Biochemist: The target is the bacterial flagellar secretion chaperone FliS: MLCSKQQALYAYTQTRISSIEHPLDPIIMLYESSIEALGKAVEAIREKDIQRKIRYIDKAIAILEGLLSSLNTEVGGEIALNLQELYLYMIKELTTANIKNDTAKVEHVTTLLKELKEAWTQIRLEFKSNQ

The starting antibody Fv, numbered sequentially along each chain, is: VH: QVQLQQSGADLVRPGASVKLSCTASGFTFTTSTIHWVKQRPEQGLEWIGRILLVMFFTKYAPKFQDKATLTADTSSNTAYLQLSSLTSEDTAVYYCGRDWDFDSWGQGTTLTVSS VL: DIVMTQSQKLMSTSVGDRVSITCKASQIVDHYVAWYQQKPGQSPKPLIYLASNRFTGVPDRFTGSGSGTDFTLTINNVQSDDLADYFCLQSYSGPLTFGAGTKLELK

The two are predicted to dock like this:
């Protein structure tokens, strides 16, 4: 059985995103981009700028859809299935937040993305150090 | 209905280890984070750490780094707190909580460490 | 570690009063503060998250305010059922830290 960290790495091995230097580098960059977009969405809601809010939430949803479609559930095992479920949850929460201008839901998803980014970053470093 | 059901009270001897459980229902376990806290009357609430269930990633408060081990079993929707090398200082009520905002709390497990 | 200070450990009040419980962070935590109610022998009960949002089922008489370092839980029209310990939590930066609590009791 693959350990949890290897399962996580394999969830994105051979994905649409993983053709670059380290397979997790594009994944981490997408997380960063989605976190940035959601921060701007919160600002837009507070400034009552509906067009900017829609743009930034839609950008984050599109990134999550890309992350979801890139999962390799055949090789990534339980972790890949867990991620599929989590991304669907996040897309649902952001869709609701977009309709209701709910900054609390946006910030909740942002917090989850930050925690996941930290986990991916640690895996990225561990596998680099074990070359 | 969101619920976190913790294991029952435990009485253990110094030097032993114990494993406390927190079983989740009414929500999708793997999309959440389970946190653990320790409560003593004079010390208040102390955060022990959390496990990110999507990837089984743990973080601990520095004070608990060598005391606590967080694990989980997704087939039974159960998170675990293992405490090692027990002393009287480990006598407390232990809670599990869901996510960074603790929007749900377990009922607590009283651990008594007594010679 | 971020210290969350609740300067009043005990507050006496009467039914119908308005009470404000304060919590001060040792450094900026933006609005990542939550409030909980705890009665003897019970687990904490969620009241407020992200400084000002009520958890589902929390009565309107509980309101939260503040950002940065200074936070307040206000209880309007205090009921006898509101007599409990109240504590804050910051979730801005790990380790997560709790205030020591403020006990609310009847005069």
């Amino acid at each position: 059985m693959l350990c949890s960290k290897q399962q996580a790495l394999y969830a994105y091995t051979q994905t649409r995103i993983s053709s670059i230097e380290h397979p997790l580098d594009p994944i981490i960059m997408l997380y960063e981009s989605s976190i940035e977009a959601l921060g701007k969405a919160v600002e837009a809601i507070r400034e009552k700028d509906i067009q900017r809010k829609i743009r930034y939430i839609d950008k984050a949803i599109a990134i999550l859809e890309g992350l979801l479609s890139s999962l390799n559930t055949e090789v990534g095992g339980e972790i890949a299935l867990n991620l599929q479920e989590l991304y669907l949850y996040m897309i649902k929460e952001l869709t609701t937040a977009n309709i209701k201008n709910d900054t609390a839901k946006v910030e909740h998803v942002t917090t989850l993305l930050k925690e996941l980014k930290e986990a991916w970053t640690q895996i990225r470093l561990e596998f680099k150090s074990n070359q | 209905q969101v619920q976190l059901q913790q294991s029952g009270a435990d009485l253990v001897r110094p030097g032993a280890s114990v494993k406390l459980s927190c079983t989740a229902s009414g929500f999708t376990f793997t999309t959440s984070t389970i946190h653990w806290v320790k409560q003593r009357p004079e010390q208040g609430l102390e955060w022990i750490g959390r496990i990110l269930l999507v990837m089984f990633f743990t973080k601990y408060a520095p004070k608990f780094q060598d005391k606590a081990t967080l694990t989980a079993d997704t087939s039974s929707n159960t998170a675990y707190l293992q405490l090692s090398s027990l002393t009287s200082e480990d006598t407390a009520v232990y809670y599990c909580g869901r996510d960074w905002d603790f929007d749900s709390w377990g009922q607590g497990t009283t651990l008594t460490v007594s010679s | 570690d971020i210290v969350m200070t609740q300067s009043q450990k005990l507050m006496s009040t009467s039914v119908g009063d308005r009470v404000s419980i304060t919590c001060k962070a040792s450094q900026i935590v933006d609005h990542y503060v939550a409030w909980y109610q705890q009665k003897p022998g019970q687990s904490p009960k969620p009241l407020i998250y992200l400084a000002s949002n009520r958890f589902t089922g929390v009565p309107d008489r509980f309101t939260g305010s503040g950002s940065g370092t200074d936070f307040t839980l206000t209880i309007n029209n205090v009921q006898s059922d509101d007599l409990a310990d109240y504590f804050c939590l910051q979730s801005y930066s790990g380790p997560l830290t709790f205030g020591a609590g403020t006990k609310l009791e009847l005069k």

Structural biologist: All structures and binding effects here are computed predictions, not experimental measurements.

Biochemist: What happens with VL His31 to Asn in CDR-L1, together with VL Leu50 to Thr in CDR-L2?

Structural biologist: The variant scores below the starting design. The histidine hydrogen-bonds to target Glu107 and the leucine rests against it. Asparagine makes no lasting contact and threonine only grazes it, so these shorter side chains probably lack reach.

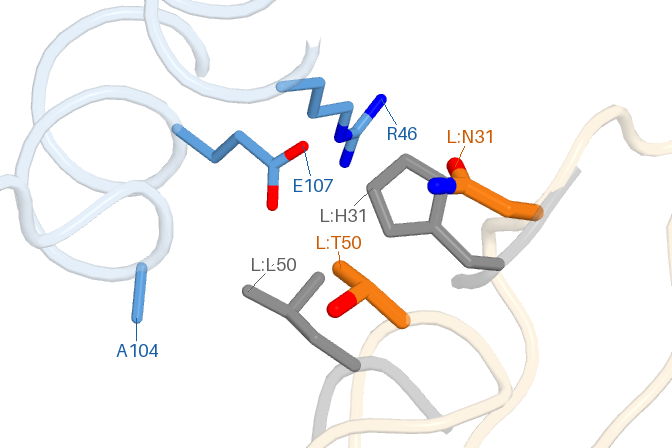
VL His31 to Asn and Leu50 to Thr near target Arg46, Ala104 and Glu107, with old side chains gray, new ones orange and target residues blue. Here and below, any dashes link polar atoms that lie close in one sampled model; the text counts only contacts that most of the models share.

Biochemist: And VH Thr33 to Gly in CDR-H1, with VH Phe56 to Gly in CDR-H2?

Structural biologist: That is a large predicted loss, with no reliable binding arrangement. The threonine hydrogen-bonds to target Glu115, and the phenylalanine covers target Glu78 and Ile79. Glycines remove both side chains and may loosen the loops, though either replacement could dominate.

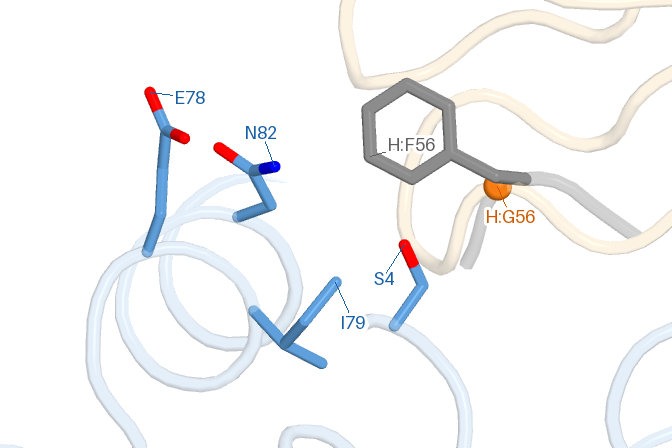
VH Phe56 to Gly near target Glu78, Ile79 and Asn82.

Biochemist: What about VH Leu52 to Tyr and VH Val54 to Met, both in CDR-H2?

Structural biologist: The pair is predicted to be very harmful, leaving the antibody's placement uncertain. The leucine lies against target Glu115 and Leu116, and the valine against target Asn82, Leu83, Leu86 and Leu116. Enlarging both may overcrowd this largely hydrophobic patch.

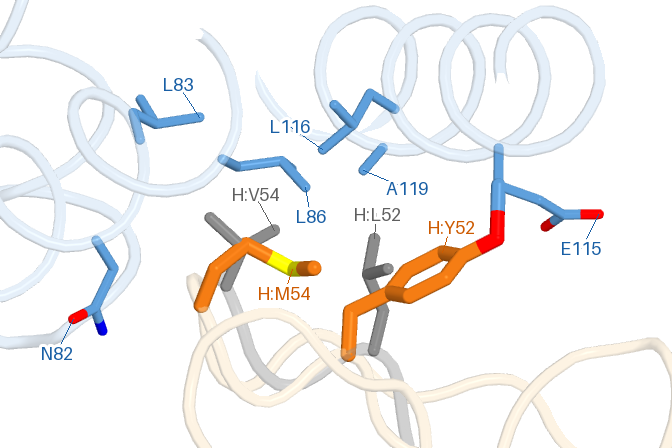
VH Leu52 to Tyr and Val54 to Met near target Asn82, Leu86, Glu115 and Leu116.

Biochemist: Does VH Phe102 to Leu, in CDR-H3, matter?

Structural biologist: It is predicted to be harmless, but no improvement. Neither side chain consistently touches the target, and the phenylalanine stays.

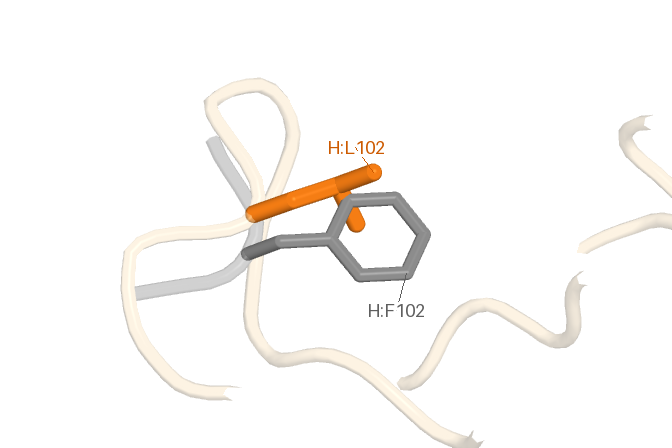
VH Phe102 to Leu, with no target residue close enough to draw.

Biochemist: How does VH Phe57 to Trp fare in CDR-H2?

Structural biologist: It scores about level with the starting design. Phenylalanine touches target Lys5, Ala119, Gln122 and Ile123, whereas tryptophan lies against target Glu118 and Ala119. The larger ring seems merely to trade contacts and is not kept.

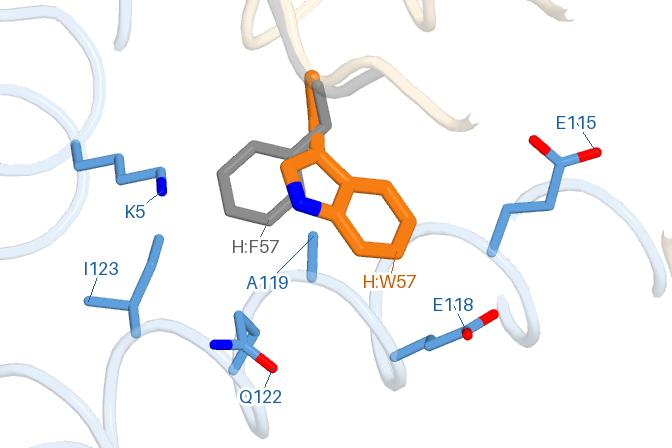
VH Phe57 to Trp near target Lys5, Glu118, Ala119, Gln122 and Ile123.

Biochemist: What does VH Val54 to Ser do?

Structural biologist: It gives a better predicted binder, now the best design so far. Serine keeps the backbone hydrogen bond to target Asn82 but gives up valine's packing. VH Phe57 shifts from target Ile123 to Glu118, and VH Thr31 leaves target Glu85. The contacts don't readily explain the gain; perhaps a smaller residue lets the loop settle.

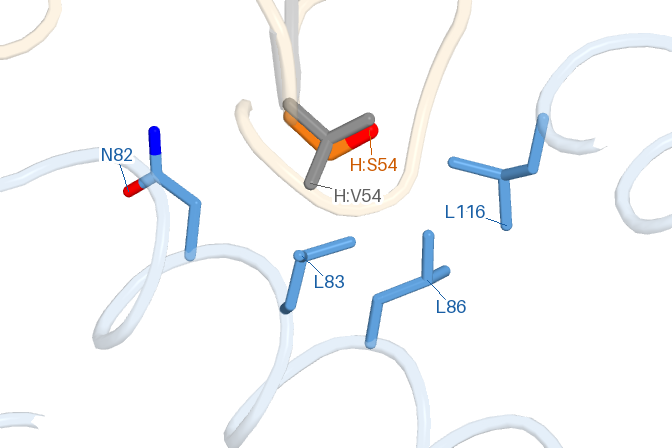
VH Val54 to Ser near target Asn82, Leu83, Leu86 and Leu116.

Biochemist: Suppose we combine VH Ser54 to Val with VL His31 to Lys?

Structural biologist: That scores below the best design so far. Valine regains packing against target Asn82, Leu83 and Leu86, but is already the weaker predicted choice. Lysine loses histidine's hydrogen bond to target Glu107 and sits near the like-charged target Arg46, possibly adding repulsion. VL Tyr32 also loses its bond to target Glu107, and VH Arg50 its salt bridge to target Glu118.

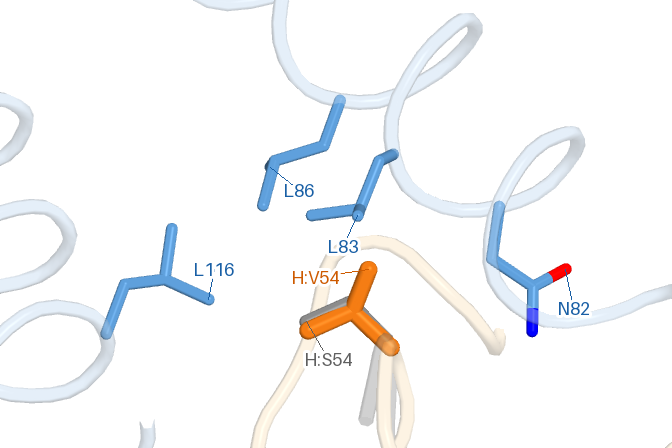
VH Ser54 to Val near target Asn82, Leu83, Leu86 and Leu116.

Biochemist: And VH Thr28 to Ser, in CDR-H1?

Structural biologist: The predicted effect is neutral. Threonine's packing against target Glu85 becomes a hydrogen bond from serine, and VH Thr31 touches that glutamate again. The exchange appears even, so threonine stays.

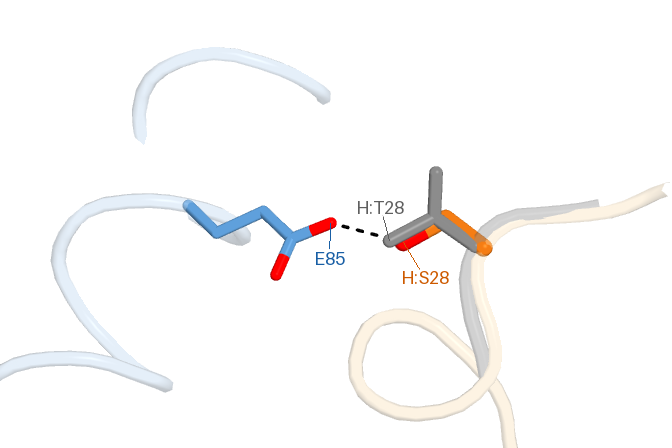
VH Thr28 to Ser beside target Glu85.

Biochemist: What comes of VH Ser54 to Asp with VH Trp100 to Phe in CDR-H3?

Structural biologist: The variant is far inferior by the score and has no dependable modelled complex. Serine's backbone bonds to target Asn82, while tryptophan hydrogen-bonds to target His108 and contacts Thr111. Aspartate may bury a charge among the target's leucines, and phenylalanine lacks tryptophan's ring NH. Either could be responsible.

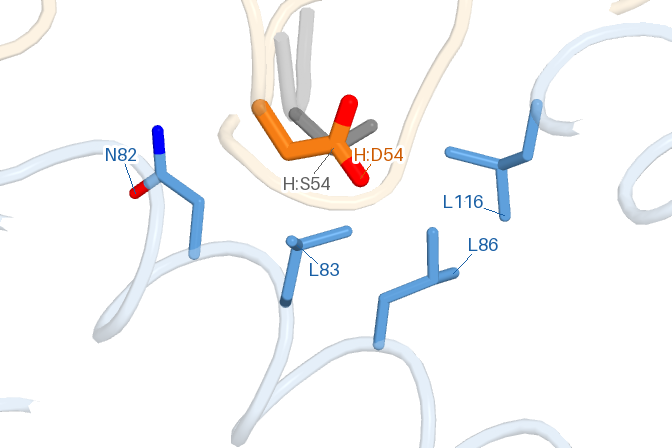
VH Ser54 to Asp, laid onto the earlier design's pose, near target Asn82, Leu83, Leu86 and Leu116.

Biochemist: How about VH Met55 to Tyr, in CDR-H2?

Structural biologist: This alone brings a large predicted loss, and no convincing fit emerges. Methionine nestles among target Leu83, Leu116, Ala119 and Trp120. That hydrophobic pocket probably suits a flexible chain better than a rigid ring with a polar tip.

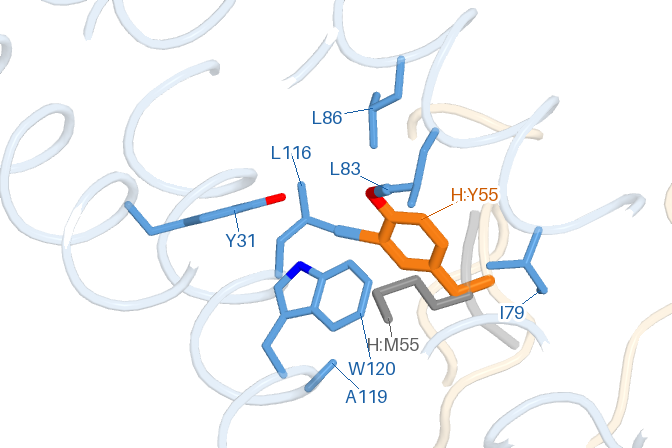
VH Met55 to Tyr near target Leu83, Leu116, Ala119 and Trp120.

Biochemist: What is the effect of VH Ser54 to Phe?

Structural biologist: It makes a poorer predicted binder. The ring reaches target Leu86, Leu112 and Leu116, but the backbone bond to target Asn82 disappears. So do the links from VH Thr33 to target Glu115, VH Arg50 to target Glu118 and VH Leu52 to target Leu116. Its bulk seems to displace its neighbors.

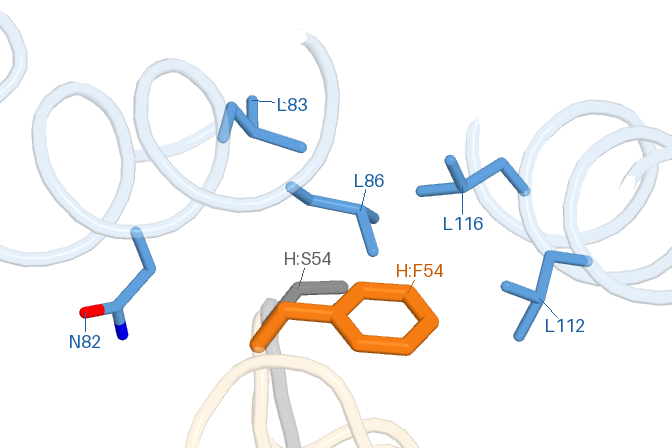
VH Ser54 to Phe near target Asn82, Leu86, Leu112 and Leu116.

Biochemist: And VH Thr28 to Asn?

Structural biologist: That is predicted to be harmful. Like serine here, asparagine exchanges packing on target Glu85 for a hydrogen bond, and the backbone of VH Leu53 gains one to target Asn82. However, VH Thr31 moves from target Tyr89 toward Glu85, and losing the tyrosine contact may outweigh those bonds.

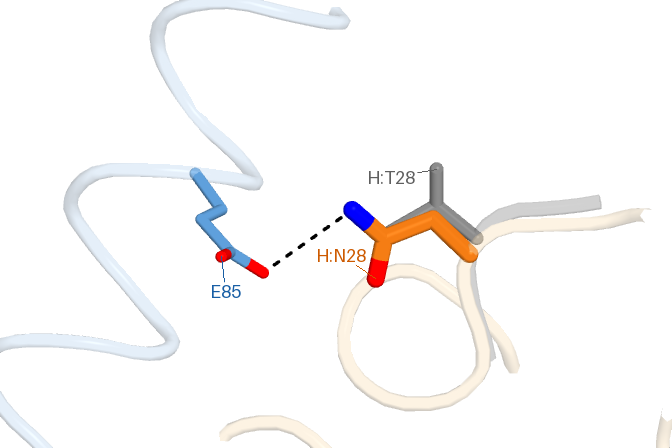
VH Thr28 to Asn beside target Glu85.

Biochemist: Where does VH Ser54 to Tyr land?

Structural biologist: It scores below the best design so far. Tyrosine contacts target Leu86 and Leu116 but forfeits the backbone bond to Asn82. VH Thr28 and Thr30 lose their hold on target Glu85, and VH Thr30 also leaves target Asn82. Again, a ring seems too large here.

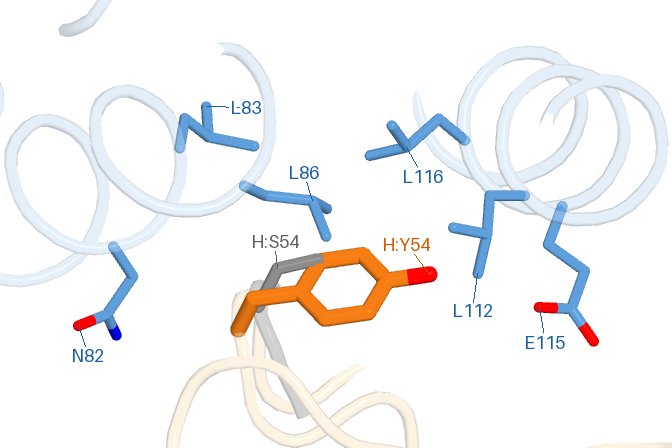
VH Ser54 to Tyr near target Asn82, Leu86, Leu112 and Leu116.

Biochemist: What about VH Thr31 to Ile in CDR-H1, with VH Thr58 to Ser in CDR-H2?

Structural biologist: Together they are a predicted gain, and both carry forward. Isoleucine keeps threonine's contacts with target Leu86 and Tyr89 and adds Glu85, while neither residue at VH position 58 steadily meets the target. Better hydrophobic coverage is plausible, but the isoleucine's contribution is not isolated.

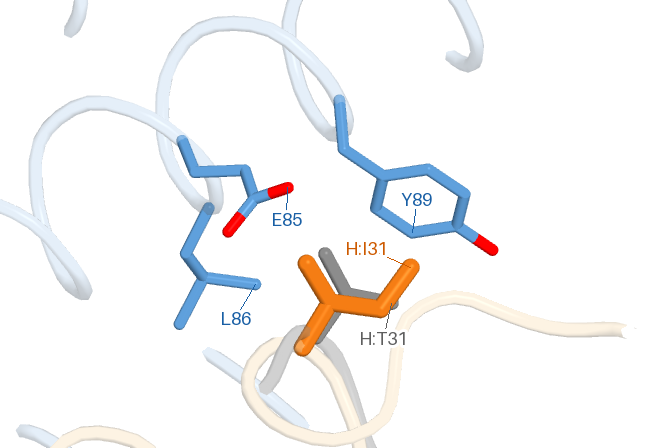
VH Thr31 to Ile near target Glu85, Leu86 and Tyr89.

Biochemist: How does VH Asp99 to Arg, in CDR-H3, compare?

Structural biologist: It is superior by the score and becomes the best design so far. Both residues lie against target His108, and VH Phe57 loses its contact with target Glu118, so contacts don't explain the gain. A positive charge may suit this glutamate-rich face, although no new salt bridge appears.

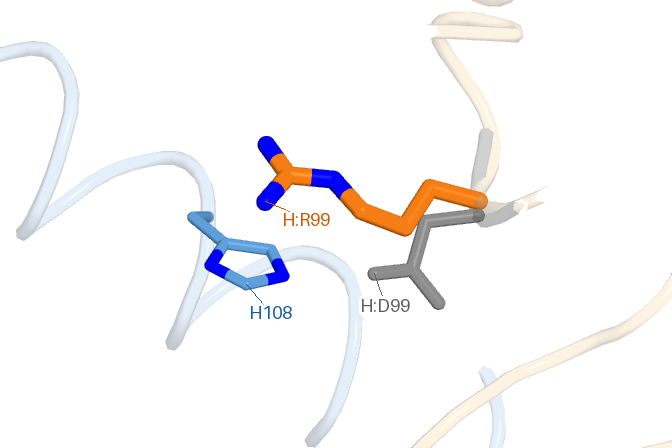
VH Asp99 to Arg beside target His108.

Biochemist: And VH Leu52 to Ile?

Structural biologist: That is a predicted loss, so leucine stays. Isoleucine still touches target Glu115 but misses Leu116, and new packing between VH Ser54 and target Asn82 does not compensate. Branching nearer the backbone probably fits less well.

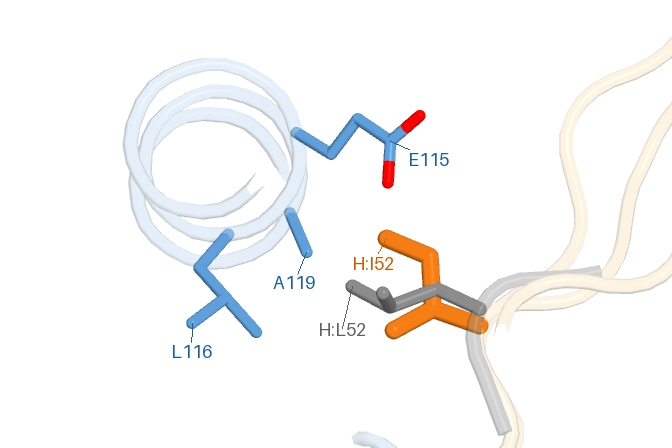
VH Leu52 to Ile near target Glu115, Leu116 and Ala119.

Biochemist: Which design is best overall?

Structural biologist: The one carrying VH Thr31 to Ile, Val54 to Ser, Thr58 to Ser and Asp99 to Arg. It is a far better predicted binder than the start, with a confidently modelled interface. Its sequence is: VH: QVQLQQSGADLVRPGASVKLSCTASGFTFTISTIHWVKQRPEQGLEWIGRILLSMFFSKYAPKFQDKATLTADTSSNTAYLQLSSLTSEDTAVYYCGRRWDFDSWGQGTTLTVSS VL: DIVMTQSQKLMSTSVGDRVSITCKASQIVDHYVAWYQQKPGQSPKPLIYLASNRFTGVPDRFTGSGSGTDFTLTINNVQSDDLADYFCLQSYSGPLTFGAGTKLELK

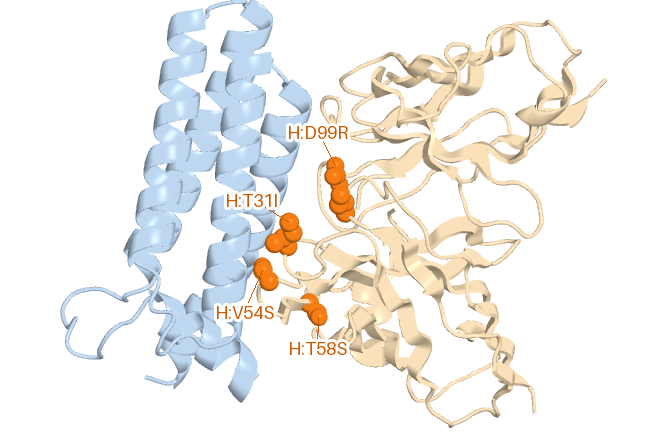
The final complex, with the target pale blue, the binder pale orange and side chains that differ from the start as orange spheres.

Biochemist: So what does FliS want from a binder?

Structural biologist: The predictions favor well-fitted hydrophobic side chains against its helices: VH Leu52 on target Leu116, flexible VH Met55 in the pocket by target Trp120, and VH Ile31 on target Leu86 and Tyr89. Aromatics at VH positions 56, 57 and 100 cover target Ile79, Ala119 and His108, respectively. VH position 54 does best small and uncharged, with its backbone bonded to target Asn82.

Around this core, the models favor polar partners for the target's glutamates: VH Thr30 for Glu85, VH Thr33 and Arg50 for Glu115, VH Arg50 and Lys59 for Glu118, and VL His31 and Tyr32 for Glu107. Arginine is preferred to aspartate at VH position 99.

They argue against rings at VH position 54, tyrosine at 55, isoleucine at 52 and asparagine at 28. Less certainly, since the evidence comes from paired replacements, they disfavor trimming side chains that contact the target, charge at VH position 54 and lysine beside target Arg46.